A tyrosine on a strand of the target, a macro domain-containing protein, lay between two helices at the site addressed by this nanobody. All structures and binding outcomes here were computed rather than measured.

Target: MDFREIQQDLFAMDDHYTLAHCISADARMGAGIAVQFRQRFGLEILQEQAQQEPLEIGQCYSVGRTLNLVTKAKFSNKPTYQSFTRAVESMRDICVRDGLNKLAMPQIGCGLDRLKWDKVRGIIQDAFAETDVEIVVCTL

Starting nanobody: QVQLVESGGGLVRTGGSLRLSCAASGSSLSRYLVKWYRQAPGLQREWIATILPRDRSQYASSVEGRFTGSRENEETVYLYLNNLEPEDTAVYYCEVQSIKTGEYYWGQGTQVTVSS

Numbering is sequential along each chain, not by an antibody scheme. At the start, the binder's L33, Q97 and I99 gathered around that tyrosine, the target's Y61.

## Trial 1: P53G, S57A, Y104F

The binder's P53 and S57, in CDR2, had no steady contacts, while Y104, in CDR3, lay against the target's I94 and R97. Together, the changes seemed to enhance predicted affinity greatly, and this became the running best.

F104 kept both partners, and G53 and A57 stayed clear of the target. Elsewhere, the binder's S30 and R31 gained hydrogen bonds to the target's Q49, though some salt bridges were lost. Glycine may have let CDR2 relax, but no single change could be credited.

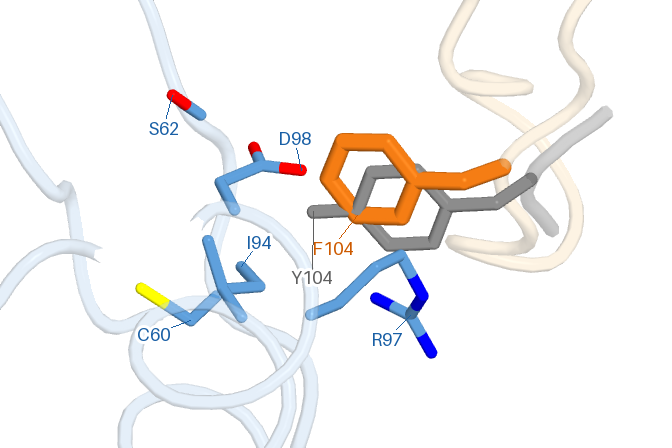
Y104F near the target's I94 and R97, with the old side chain gray, the new one orange and target residues blue. Each close-up shows one of several predicted models, with close polar atoms joined by dashes; the description keeps to bonds found in a majority of the models.

## Trial 2: T101E

The binder's T101, in CDR3, only grazed the target's Q59. Judged against the running best, glutamate conferred much weaker predicted binding and was dropped.

Its backbone hydrogen-bonded to Q59, but the binder's I99 lost the target's L55. An acid may have been unwelcome near the target's E56.

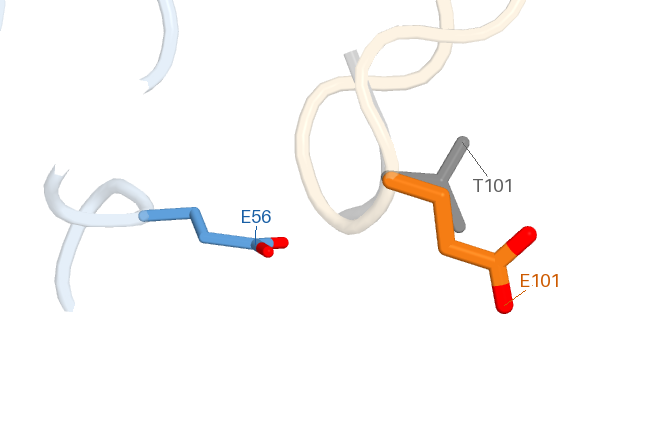
T101E beside the target's E56.

## Trial 3: S30T, Q58E, S98Y

The binder's S30 (CDR1) hydrogen-bonded through its backbone to the target's Q49, Q58 (CDR2) bonded to the backbone of F41, and S98 (CDR3) brushed Y61. Under these changes, the modelled interface became much weaker, and none was kept.

T30 and Y98 behaved like their predecessors, but E58 lost the F41 bond. Glutamate cannot donate a hydrogen bond as glutamine does, which may have contributed.

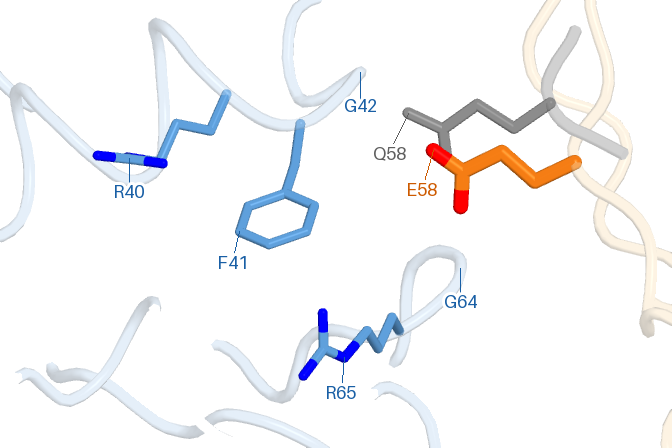
Q58E near the target's F41, G42, G64 and R65.

## Trial 4: Q58L

The binder's Q58, bonded to the target's F41 backbone, became leucine. What followed was an enhancement of predicted binding, and a new running best.

L58 rested against F41, the binder's W47 met the target's G64, and the binder's E95 formed a salt bridge with the target's R97. Nonpolar contact with the phenylalanine was probably worth more than the hydrogen bond it replaced.

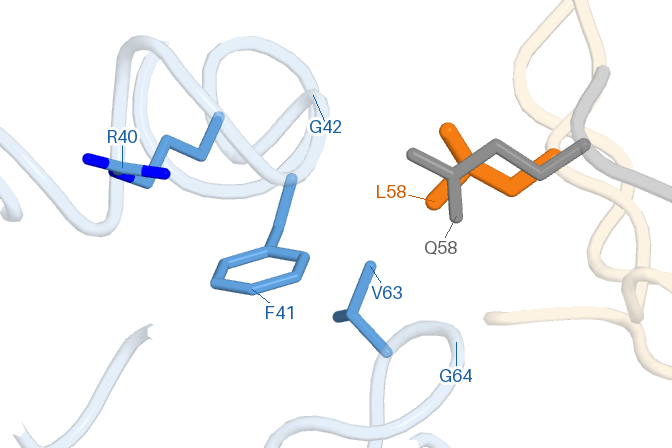
Q58L beside the target's F41 and V63.

## Trial 5: R31L

The binder's R31, in CDR1, hydrogen-bonded to the target's Q49 and the E53 backbone, and lay along Q52. Leucine seemed to diminish predicted affinity sharply and was discarded.

L31 only skimmed Q52 and E53. This polar helix end apparently needed arginine's reach and hydrogen-bond donors, which leucine lacks.

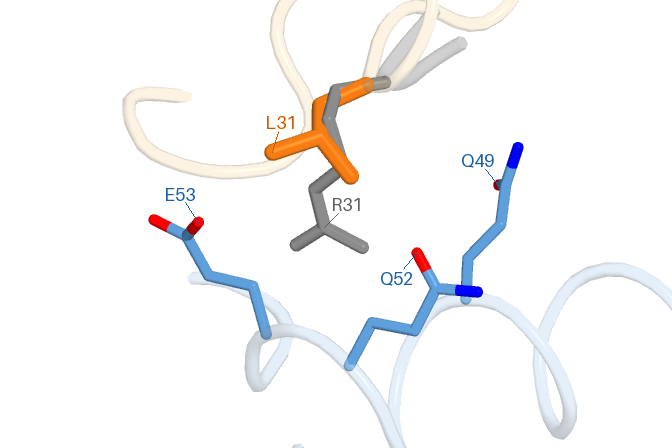
R31L facing the target's Q49, Q52 and E53.

## Trial 6: T50Q, S98M, T101N

The binder's T50, in CDR2, bonded to the target's G64 backbone, while S98 and T101 lightly touched Y61 and Q59, respectively. Against the running best, the set conferred diminished predicted binding and was left behind.

Q50 kept its bond and added packing on the target's V63 and G64, N101 bonded through its backbone to Q59, and M98 added nothing. However, CDR1 lost contacts with Q49, E53 and V63, so the local gains may have come at that loop's expense.

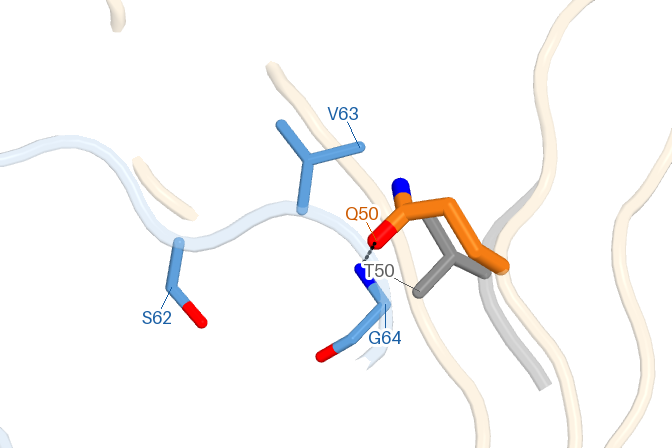
T50Q beside the target's S62, V63 and G64.

## Trial 7: S30L, R56Y, G102Q

The binder's S30 bonded to the target's Q49, R56 (CDR2) formed a salt bridge with E48, and G102 (CDR3) grazed Q59 and Y61. With these changes the computed interface became far weaker, and the running best stood.

The nanobody docked differently, with Y56 against the target's G42 and Q102 reaching Y61, S62 and R97. The Q49 bond and E48 bridge were gone. The added bulk may not have fitted the earlier pose.

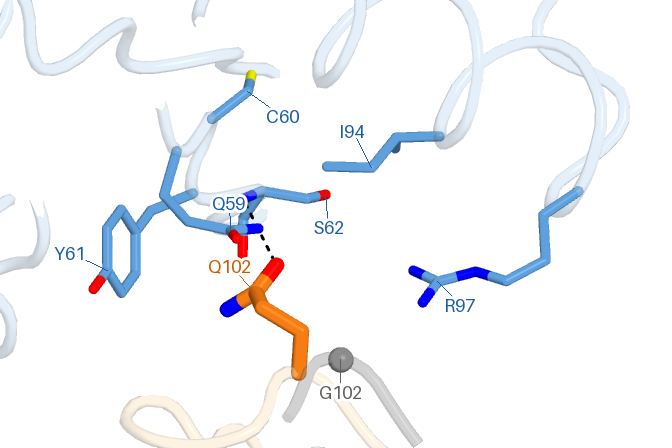
G102Q near the target's Y61, S62 and R97, with the old binder laid onto the new pose.

## Trial 8: S30T

The binder's S30, with its backbone bond to the target's Q49, became threonine. What followed was essentially no net effect on predicted binding, and serine stayed.

T30 made the same bond, which presumably was indifferent to an extra side-chain methyl.

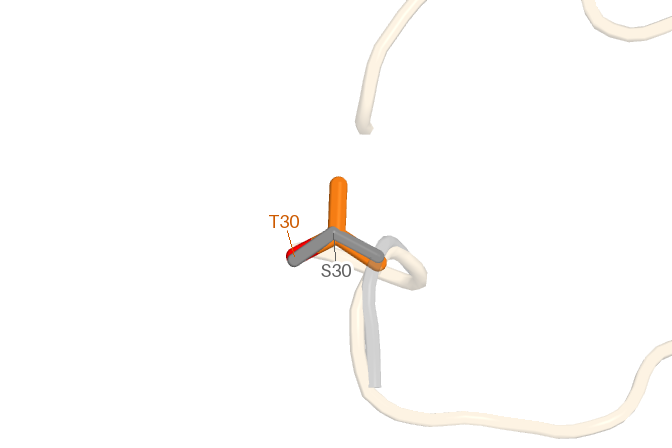
S30T, with no target residue close enough to be drawn.

## Trial 9: G53P, L58Q, F104Y

The binder's G53 had no steady partner, L58 lay against the target's F41, and F104 against I94 and R97. Restoring the starting residues seemed to reduce predicted affinity greatly, and the reversions were dropped.

P53 touched the target's I45, Q58 regained its F41 bond, and Y104 bonded to R97, but CDR1 lost hydrogen bonds to Q49. Only S57A remained from the earlier changes, so it was unlikely to explain their gains alone.

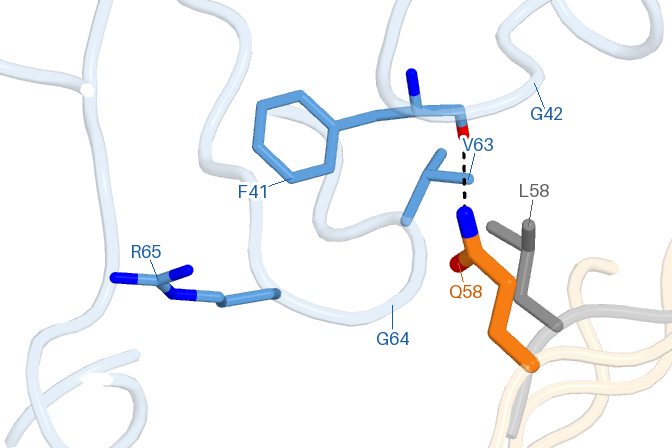
L58Q near the target's F41, V63 and G64.

## Trial 10: R56K, I99F, E103K

The binder's R56 paired with the target's E48. In CDR3, I99 nestled among Q49, L55 and Y61, while E103 had no steady contact. Compared with the running best, the changes conferred weaker predicted binding and were not kept.

K56 lost the salt bridge and K103 found no partner. F99 additionally reached the target's I45, but the binder's L33 lost L46 and Y61, perhaps crowded by the larger ring.

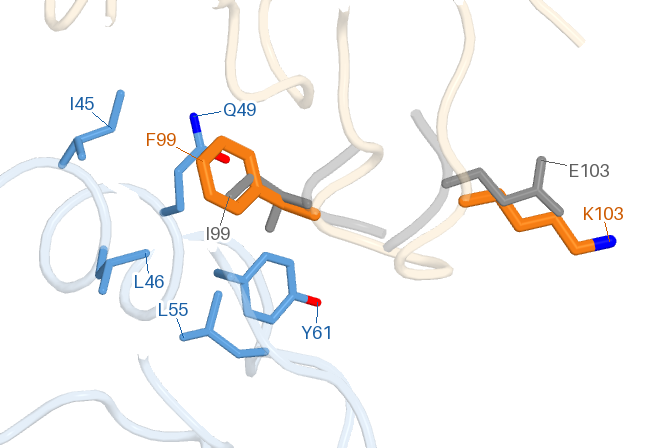
I99F and E103K, with the target's I45, Q49, L55 and Y61.

## Trial 11: S30T, L52I, G102A

The binder's S30 bonded to the target's Q49, L52 (CDR2) lay against I45, and G102 only skirted Q59 and Y61. Under these changes the modelled interface became stronger, giving a new running best.

T30 and I52 kept the same partners, while A102 settled against Q59 and Y61. Since S30T alone had been neutral, the gain probably came from alanine's methyl filling a small gap, isoleucine's different shape, or both.

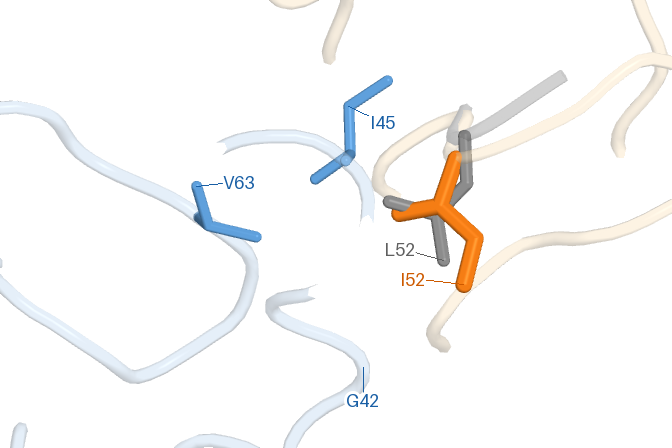
L52I beside the target's I45 and V63.

## Trial 12: L33F, K35S, F104I

In CDR1, the binder's L33 sat among the target's I45, L46, Y61 and V63, and K35 bonded to S62; F104 covered I94 and R97. What followed the changes was a large impairment of predicted binding, and all were discarded.

F33 lost V63, S35 was apparently too short to reach S62, and I104 held R97 only through a backbone bond. CDR1 also lost bonds to Q49. Any of the changes could have been responsible.

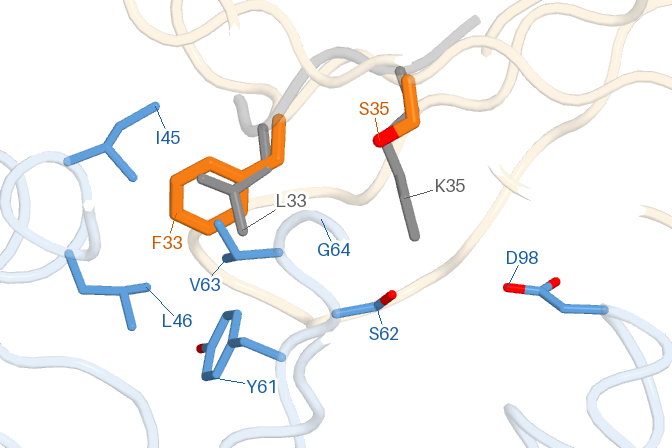
L33F and K35S near the target's I45, Y61, S62 and V63.

## Trial 13: T30I, Q97D, S98T

The binder's T30 bonded to the target's Q49 and S98 brushed Y61. Its Q97, in CDR3, lay against Y61 and bonded to the backbone of C60 and S62. The changes seemed to diminish predicted affinity severely and were dropped.

The complex could not be modelled reliably, so no new contacts could be read. Q97D was a plausible but unproven cause, since aspartate is shorter and cannot donate hydrogen bonds to the target's strand.

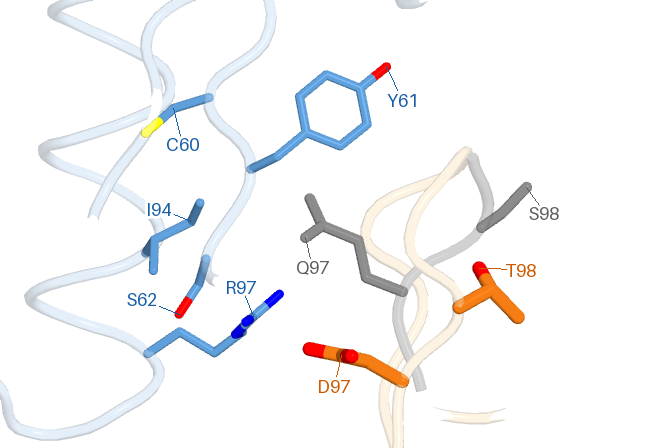
Q97D and S98T near the target's C60, Y61 and S62.

## Trial 14: S98T, I99L, F104L

The binder's S98 grazed the target's Y61, I99 fitted among Q49, L55 and Y61, and F104 met I94 and R97. Judged against the running best, the set conferred much poorer predicted binding and was set aside.

T98 and L104 kept their partners. L99 retained its backbone bond to Y61 but no longer packed against that residue or L55, and CDR1 lost bonds to Q49. Isoleucine's branching may have suited this hollow better, though the change was not isolated.

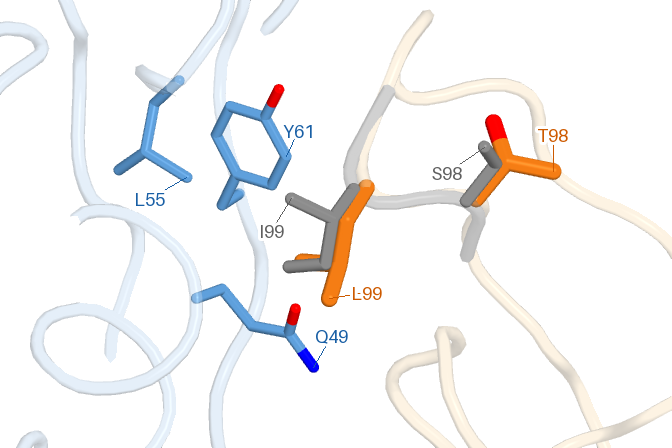
I99L and S98T with the target's Q49, L55 and Y61.

## Trial 15: F104K

The binder's F104, against the target's I94 and R97, became lysine. The predicted interface became far weaker, and phenylalanine stayed.

No dependable pose emerged. Lysine probably both removed nonpolar cover from I94 and brought a like charge toward R97.

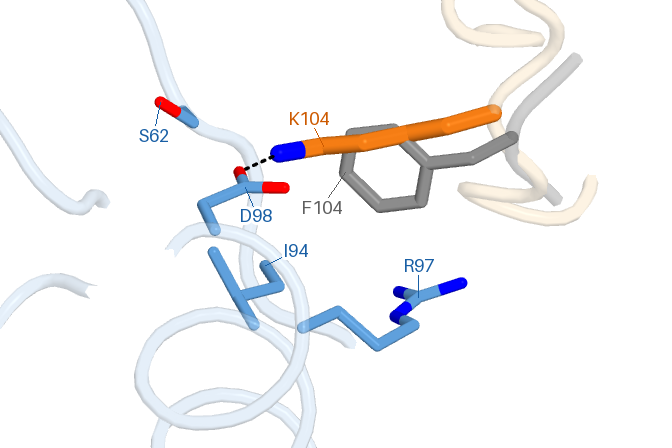
F104K near the target's I94, R97 and D98.

## What the predictions favored

The overall best came from trial 11 and carried S30T, L52I, P53G, S57A, Q58L, G102A and Y104F. Its interface was modelled with confidence, and its predicted binding was far better than at the start.

Final nanobody: QVQLVESGGGLVRTGGSLRLSCAASGSSLTRYLVKWYRQAPGLQREWIATIIGRDRALYASSVEGRFTGSRENEETVYLYLNNLEPEDTAVYYCEVQSIKTAEFYWGQGTQVTVSS

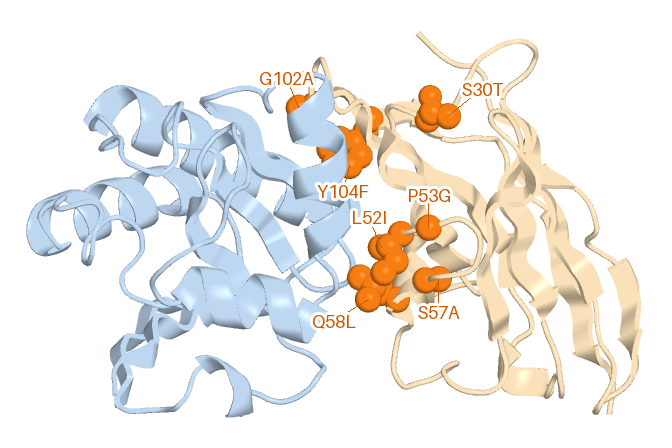
The whole final complex, with the target pale blue, the binder pale orange and side chains that differ from the start as orange spheres.

The predictions favored a snug nonpolar center, with the binder's L33, I52, I99 and small A102 covering the target's surface around I45 and Y61. The binder's Q97, K35 and I99 backbone hydrogen-bonded to the target's strand from C60 to S62. Most of these preferences rested on combined changes.

Single changes gave the clearest advice on the flanks: the binder needed a long, hydrogen-bonding arginine at 31 for the target's Q49 and E53, leucine at 58 for F41, and a nonpolar residue such as phenylalanine at 104 for I94 and R97. Serine and threonine served equally at binder position 30.

The predictions argued against leucine at binder position 31, an acid at 101 and a positive charge at 104. More tentatively, they disfavored acids at 58 and 97, bulkier residues at 33, 99 and 102, and changes that loosened CDR1's hold on the target's Q49.